Designing a nanobody against a DUF2007 domain-containing protein

The target is a DUF2007 domain-containing protein from a Deltaproteobacteria bacterium.

Target sequence: MAVIRLPEIEEIFTVLERLGVSREAVVIPLTKHDPGTARVLADERVEIVAPESATVAAWLPTLETLLRELLAGRAED

Starting nanobody, numbered sequentially rather than by an antibody scheme: EVQLVESGGGLVQAGDSLRLSCTASGRTFGTYIVAWFRQAPGKEREFVSVIISDDGGADYADSVRGRFSISADSAKNTVYLQMNSLKPEDTAVYYCAVTDRGYYYGGYSRDSYDHWGQGTQVTVSS

The two are predicted to dock like this:
């Protein structure tokens, strides 16, 4: 089982900053799991699970898409 | 149940070094997050440093970056905080903390940690 590293967490945080998502609103499980996911937990925090089969750097565009979809689903006029 | 014991605190002069230890009992340090916090009189407990086991890396508060170094010895179930170039503003009770949740909680919040040691006093005189 692959463990996420702090530099990889910082890469994820760079995406969060670009999207205006607080680091305090996110949990990142230490164990990587394919295919990588982002989802809203019952306590309204966002869980981000990094994939095992790709580097976090290569996965960031996918993560950004996942997060934008979650944010769009919560945004209403 | 995990129990954490800090040691290595004491009274030193500004510019001195100290090395704190945090030893776990009741379970081994596996894949987990260990942090150091400190609390000066009349202030809130504040983040100092964090390490993720199994080469997950380390990070530091800006106020100690370059002066403090965190490391782990998994064989001894111990995490260390090497504190160099100590300043009077480093005076505080230092606590180690660990989480059982298997998550990195965003930010450096105290709420990320479930188990805390009783603390060790560090006093830096000018």
């Amino acid at each position: 089982m692959a463990v996420i590293r702090l530099p990889e967490i910082e890469e994820i945080f760079t995406v969060l900053e670009r999207l205006g998502v607080s680091r305090e609103a996110v949990v990142i499980p230490l164990t990587k799991h394919d295919p990588g996911t982002a989802r809203v937990l019952a306590d309204e925090r966002v869980e981000i699970v990094a994939p095992e089969s790709a580097t976090v750097a290569a996965w960031l565009p996918t993560l950004e898409t996942l997060l934008r979809e979650l944010l769009a689903g919560r945004a209403e006029d | 149940e995990v129990q954490l014991v800090e040691s290595g605190g004491g009274l030193v002069q500004a510019g001195d070094s100290l090395r704190l230890s945090c030893t776990a009992s009741g379970r081994t340090f596996g894949t987990y997050i260990v942090a150091w916090f400190r609390q000066a009189p009349g202030k809130e407990r504040e983040f100092v440093s964090v390490i993720i086991s199994d080469d997950g890396g380390a990070d530091y508060a800006d106020s100690v970056r370059g002066r403090f170094s965190i490391s782990a010895d998994s064989a001894k179930n111990t995490v260390y905080l090497q504190m160099n170039s100590l300043k009077p503003e480093d005076t505080a009770v230092y606590y180690c903390a660990v989480t059982d949740r298997g998550y990195y909680y965003g930010g450096y919040s105290r709420d990320s940690y479930d188990h805390w040691g009783q603390g060790t006093q560090v006093t830096v005189s000018s």

Nothing here is measured: all structures and binding outcomes are computed predictions.

In terms of predicted binding, T31G in the binder's CDR1 loop with Y103P and Y104F in CDR3 is a step backward from the starting design. Glycine loosens a backbone and proline restricts it, but neither design has a reliable position on the target, so contacts cannot explain the loss. The starting design remains the current lead.

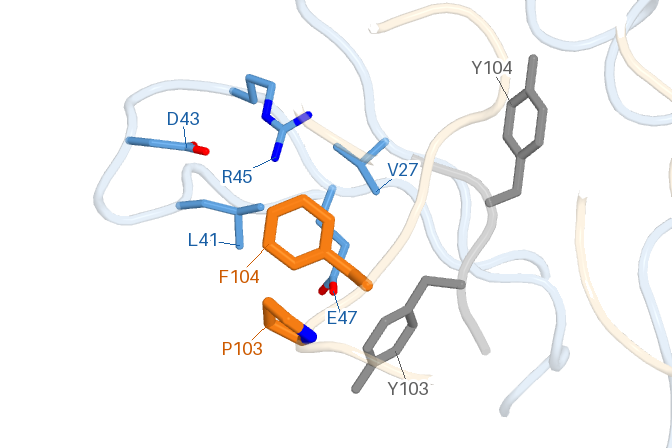
Y104F and Y103P (old side chains gray, new orange) with target V27, L41, D43, R45 and E47 (blue), the old binder overlaid on the new pose. Only one of the repeated predictions is pictured each time, with dashes for its possible hydrogen bonds; the text follows the consensus of the predictions, so the two can differ.

Carrying Y103Q, Y104R and G106V, the binder is predicted to bind like the current lead. CDR3 trades two aromatic rings for polar side chains and gains a valine, yet its placement stays uncertain. These replacements are not kept.

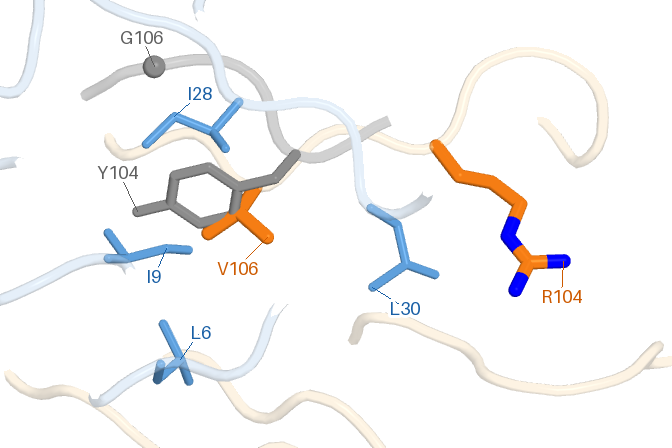
Y104R and G106V with target L6, I9, I28 and L30, overlaid on the new pose.

On this prediction, I33L in CDR1 with R101Y and G102A in CDR3 would make binding stronger. A defined pose emerges: binder Y101 hydrogen-bonds to target E47, L33 grazes target L30, and A102 lies lightly along target V27 to L30. Alanine may steady the loop beside this nonpolar stretch, though its share of the gain cannot be separated. This variant becomes the current lead.

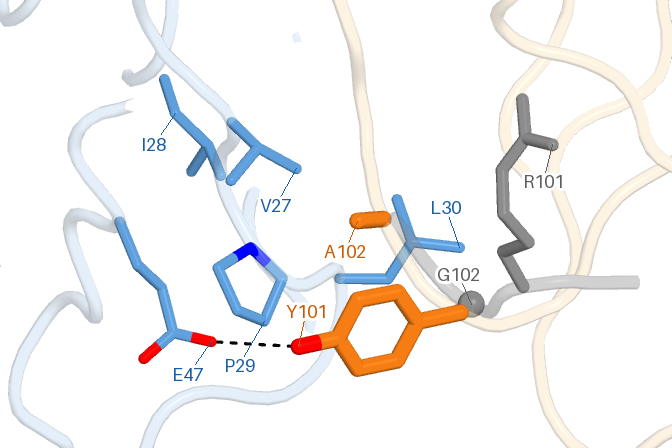
G102A and R101Y with target V27 to L30 and E47.

In the modelled complex, the T31N, D55L and D100Y variant is a strongly affinity-reducing change. In the current lead, binder T31 rests against target V3 and L30, D100 grazes target L30, and the backbone of D55 in CDR2 hydrogen-bonds to target R5. The variant has no dependable pose and is dropped.

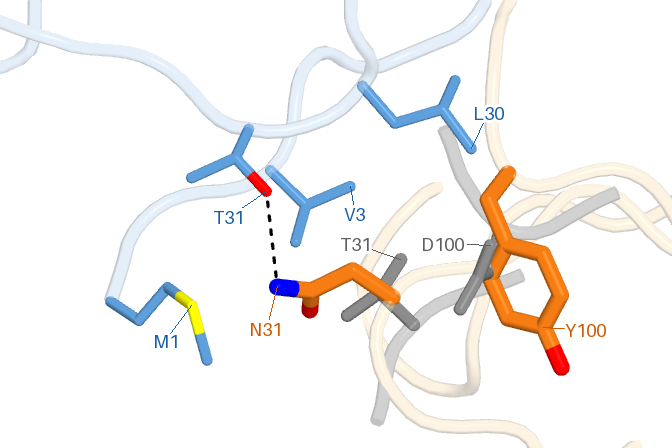
T31N and D100Y with target M1, V3, L30 and T31.

I'd call G57Y with Y101F a heavy loser for predicted binding. Phenylalanine lacks the hydroxyl with which binder Y101 can bond to target E47, while a tyrosine may crowd the spot where G57 in CDR2 approaches target L6. Either could explain why the binder no longer settles into place.

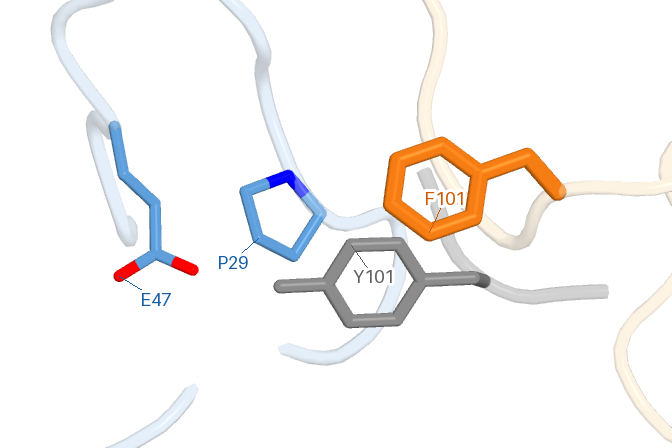
Y101F with target P29 and E47.

In terms of expected binding, D55L with G106I is a long step backward. Binder G106 just reaches target F13, so isoleucine might add a hydrophobic contact, but the pose becomes uncertain instead. Leucine could in principle keep the backbone bond from binder position 55 to target R5, so the cause may lie in bulk or loop shape.

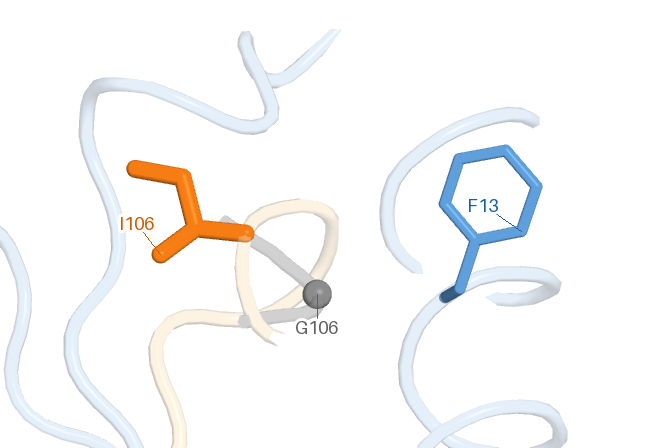
G106I with target F13.

Carrying S53L, Y101K and A102I, the binder is expected to bind worse than the current lead. Binder K101 gives up the hydrogen bond to target E47 and only skims target V27 to L30. The larger nonpolar side chains gain little: L53 still just brushes target V3, and I102 brushes target V27, I28 and L30.

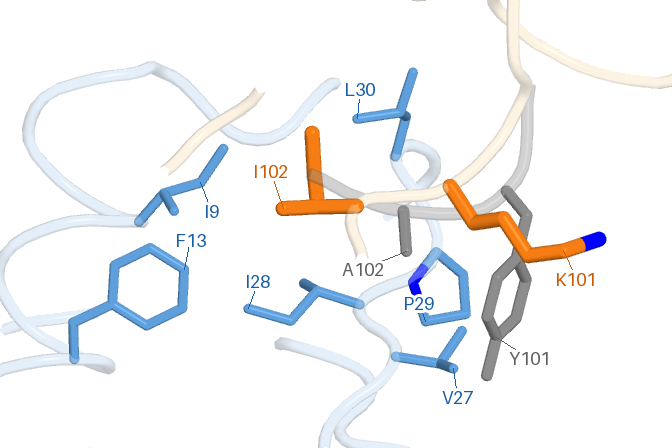
A102I and Y101K with target I9, F13 and V27 to L30, overlaid on the new pose.

On this prediction, L33V, Y103F and Y105E would make binding weaker, leaving no clear pose. In the current lead, binder L33 grazes target L30, Y103 grazes target F13 and V26 to I28, and Y105 leans on target R23 and E24. Glutamate at 105 removes a ring and brings negative charge toward target E24, a plausible contributor.

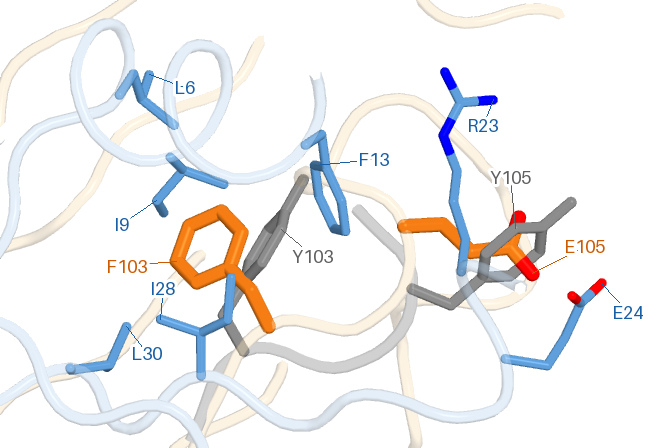
Y103F and Y105E with target residues including F13, R23, E24 and I28.

For the computed complex, the G57A, Y103E and Y105N variant sharply reduces affinity. Its placement is unreliable, perhaps because smaller polar side chains cannot replace the binder's rings beside target F13, V27 and R23. The methyl added near target L6 may also matter.

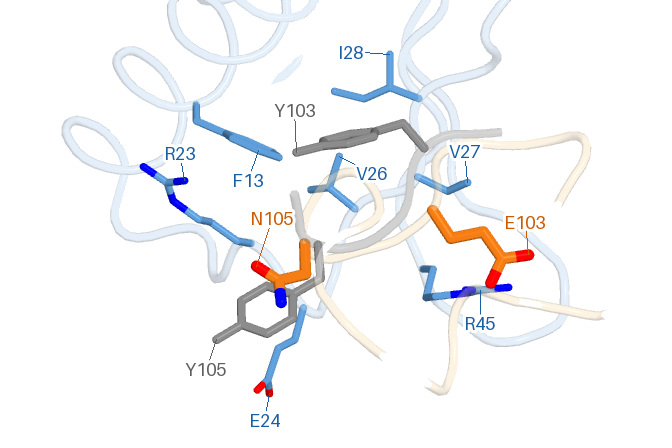
Y103E and Y105N with target F13, R23, E24 and V27, overlaid on the earlier pose.

I'd call G56L, Y105R and G106L a big loser for modelled binding. The backbone hydrogen bond between binder G56 and target L6 can no longer be placed with confidence, nor can the rest of the interface. Both glycines may allow loop shapes that leucine resists, and arginine at 105 could repel target R23.

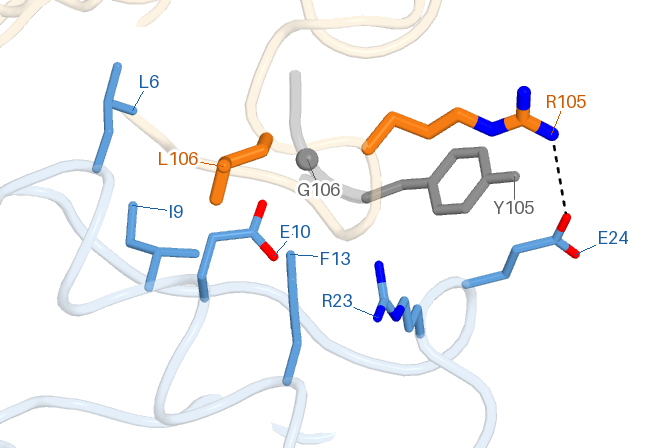
Y105R and G106L with target residues including F13, R23 and E24.

In terms of predicted binding, T31K, D55N and G57S together improve on the current lead and are carried forward. Binder N55 keeps its backbone bond to target R5, nestles against target V3, and hydrogen-bonds to the backbone of target V3 and I4. Asparagine can donate hydrogen bonds where aspartate cannot, which probably suits this exposed backbone. Binder S57 meets target R5 and bonds to the backbone of target L6, while K31 stays against target V3 but leaves target L30.

The pose also shifts, so the gain may not be purely local. Binder A102 and Y104 now pair backbone to backbone with target L30 and I28, respectively, and D54 contacts target V3. Binder G56 loses its bond to target L6, and Y105 its contact with target R23.

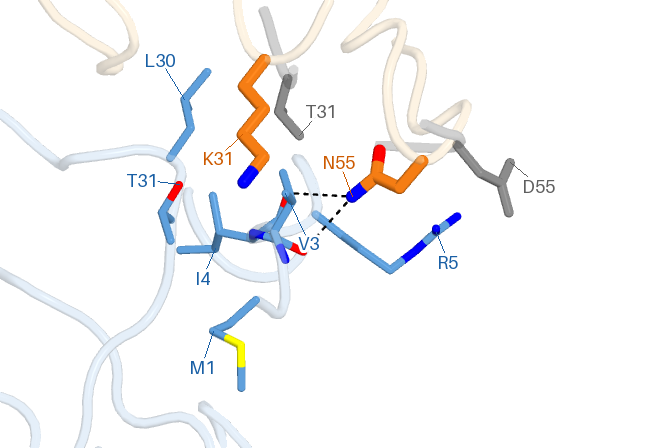
T31K and D55N with target residues including V3, I4, R5 and L30.

Carrying N55D, Y103W and Y104G, the binder is predicted to bind far worse than the current lead, with no settled pose. Binder Y104 sits against target L6, I9 and F13, and glycine leaves nothing to cover that hydrophobic patch. N55D removes the amide donor near target V3 and I4. These losses could mask whatever tryptophan does at 103, where tyrosine lies against target V27 and P29.

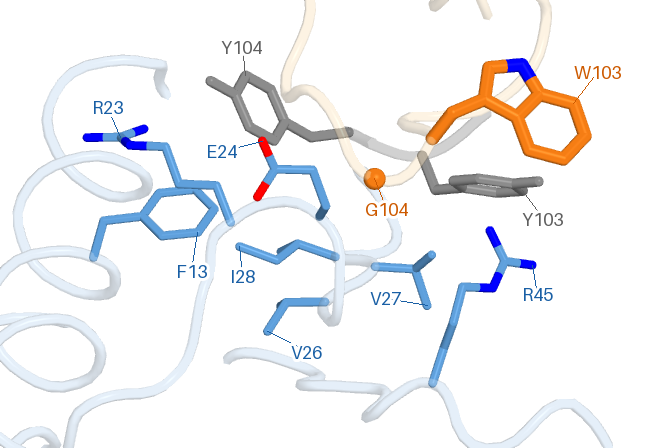
Y104G and Y103W with target F13, V27 and I28, overlaid on the earlier pose.

On this prediction, Y103W with Y104F would strengthen binding, and this variant becomes the current lead. Binder F104 retains the contacts with target L6, I9 and F13 and the backbone bond to target I28, suggesting that the patch has no need of a hydroxyl. W103 rests on target V27 but no longer on P29. Binder Y105 gains a hydrogen bond to the backbone of target E24, although D59 comes near the like-charged target E10. Both replacements appeared earlier in losing variants, so a combination's outcome is no verdict on each member.

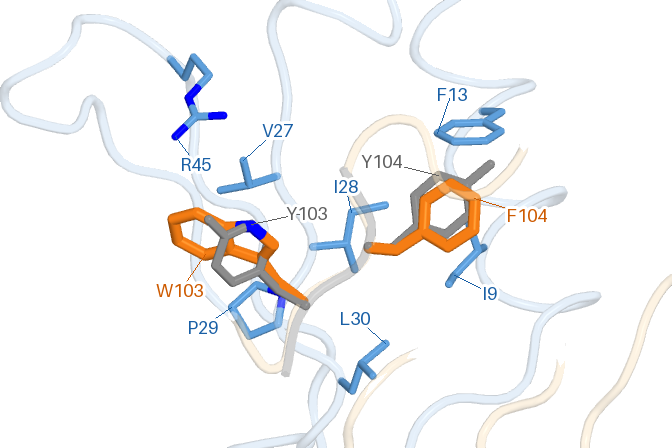
Y104F and Y103W with target residues including I9, F13, V27 and I28.

In the predicted complex, the K31M and S57V variant greatly reduces affinity, and the pose becomes doubtful. Valine lacks the hydroxyl that binder S57 offers the backbone of target L6, which is a likely cost. Methionine also removes the charge of K31 beside target V3, and the effects cannot be separated.

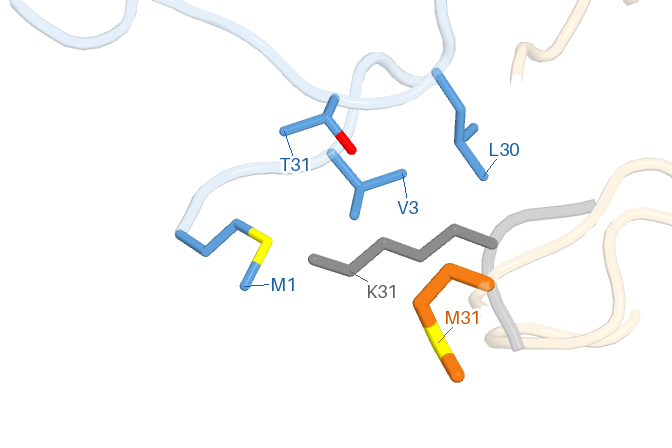
K31M with target M1, V3, L30 and T31.

I'd call Y32H, D54Y and F104L a loser by a wide margin for computed binding. Binder positions 32 and 54 keep their contacts with target L30 and V3, respectively. L104 still meets target I9 and F13 and bonds to I28, but loses target L6, and binder Y105 lets go of target E24. Leucine may be too small to span the patch and support the neighboring residue.

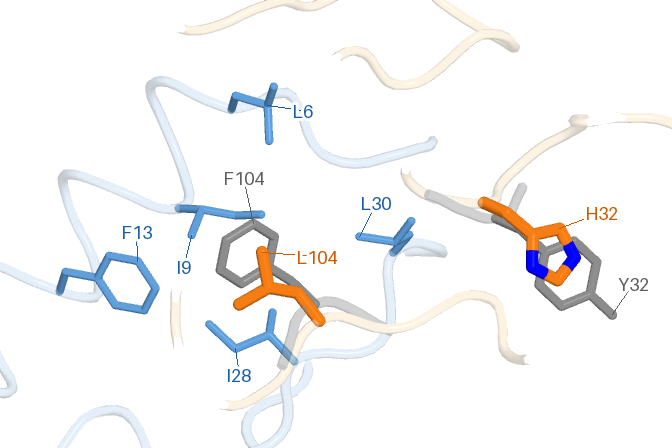
F104L and Y32H with target L6, I9, F13, I28 and L30.

In terms of modelled binding, Y32I with V50I is neither a gain nor a loss, and the current lead stays. These binder positions only brush target L30 and L6, respectively, before and after, which may explain their tolerance. Nearby, binder I52 gains contact with target R5 while L33 loses its hold on target L30.

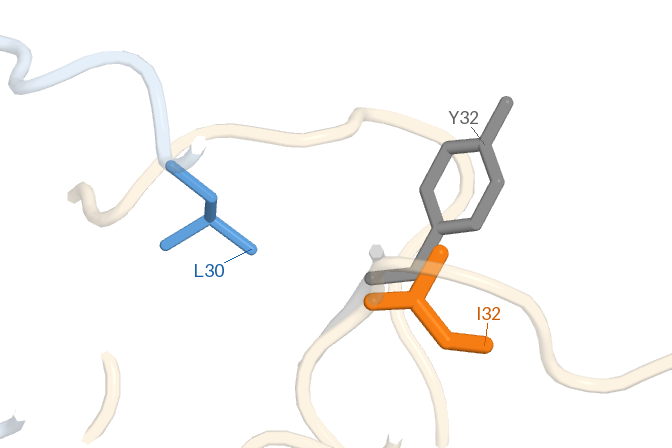
Y32I with target L30.

Carrying N55Y, D59Y and Y105W, the binder is expected to bind much worse than the current lead and cannot be reliably placed. D59Y removes the like charge near target E10, but any benefit is outweighed. Likely costs are the loss of the N55 amide and a bulkier ring where binder Y105 fits against target E24, V27 and R45.

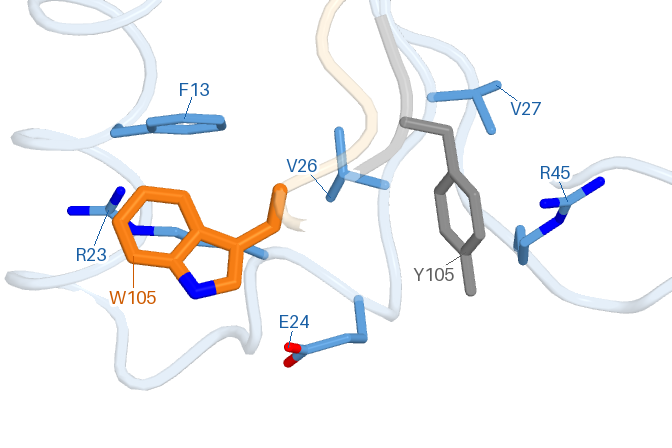
Y105W with target E24, V27 and R45, overlaid on the earlier pose.

The best design overall is the current lead, carrying T31K, I33L, D55N, G57S, R101Y, G102A, Y103W and Y104F. It is predicted to bind far better than the starting design, with a confidently modelled interface.

Final sequence: EVQLVESGGGLVQAGDSLRLSCTASGRTFGKYLVAWFRQAPGKEREFVSVIISDNGSADYADSVRGRFSISADSAKNTVYLQMNSLKPEDTAVYYCAVTDYAWFYGGYSRDSYDHWGQGTQVTVSS

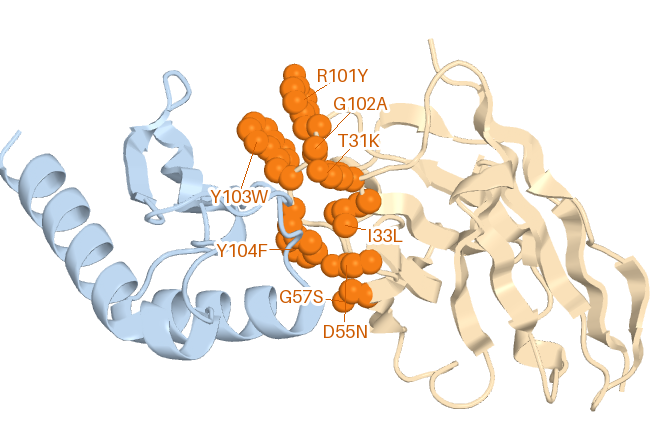
The final complex, with the target pale blue, the binder pale orange and the changed side chains as orange spheres.

Against this target, the predictions favor backbone hydrogen bonding combined with cover for nonpolar surfaces. In the binder's CDR2, they favor small polar donors: asparagine at 55 for the backbone of target V3 and I4, and serine at 57 for that of target L6. In CDR3, they favor a small A102 and an aromatic F104, whose backbones pair with target L30 and I28. The F104 ring spans target L6, I9 and F13, W103 covers target V27, and Y105 supplies both a ring and a hydrogen bond at target E24. Around these, nonpolar binder L33 and I52 meet target L30, while K31 and D54 meet target V3.

The predictions disfavor variants that remove the rings at binder positions 103 to 105 or put hydrophobic bulk at 55 to 57, although every replacement came with others, so these preferences are inferences. Binder D59 near target E10 remains a possible liability whose removal is untested on its own.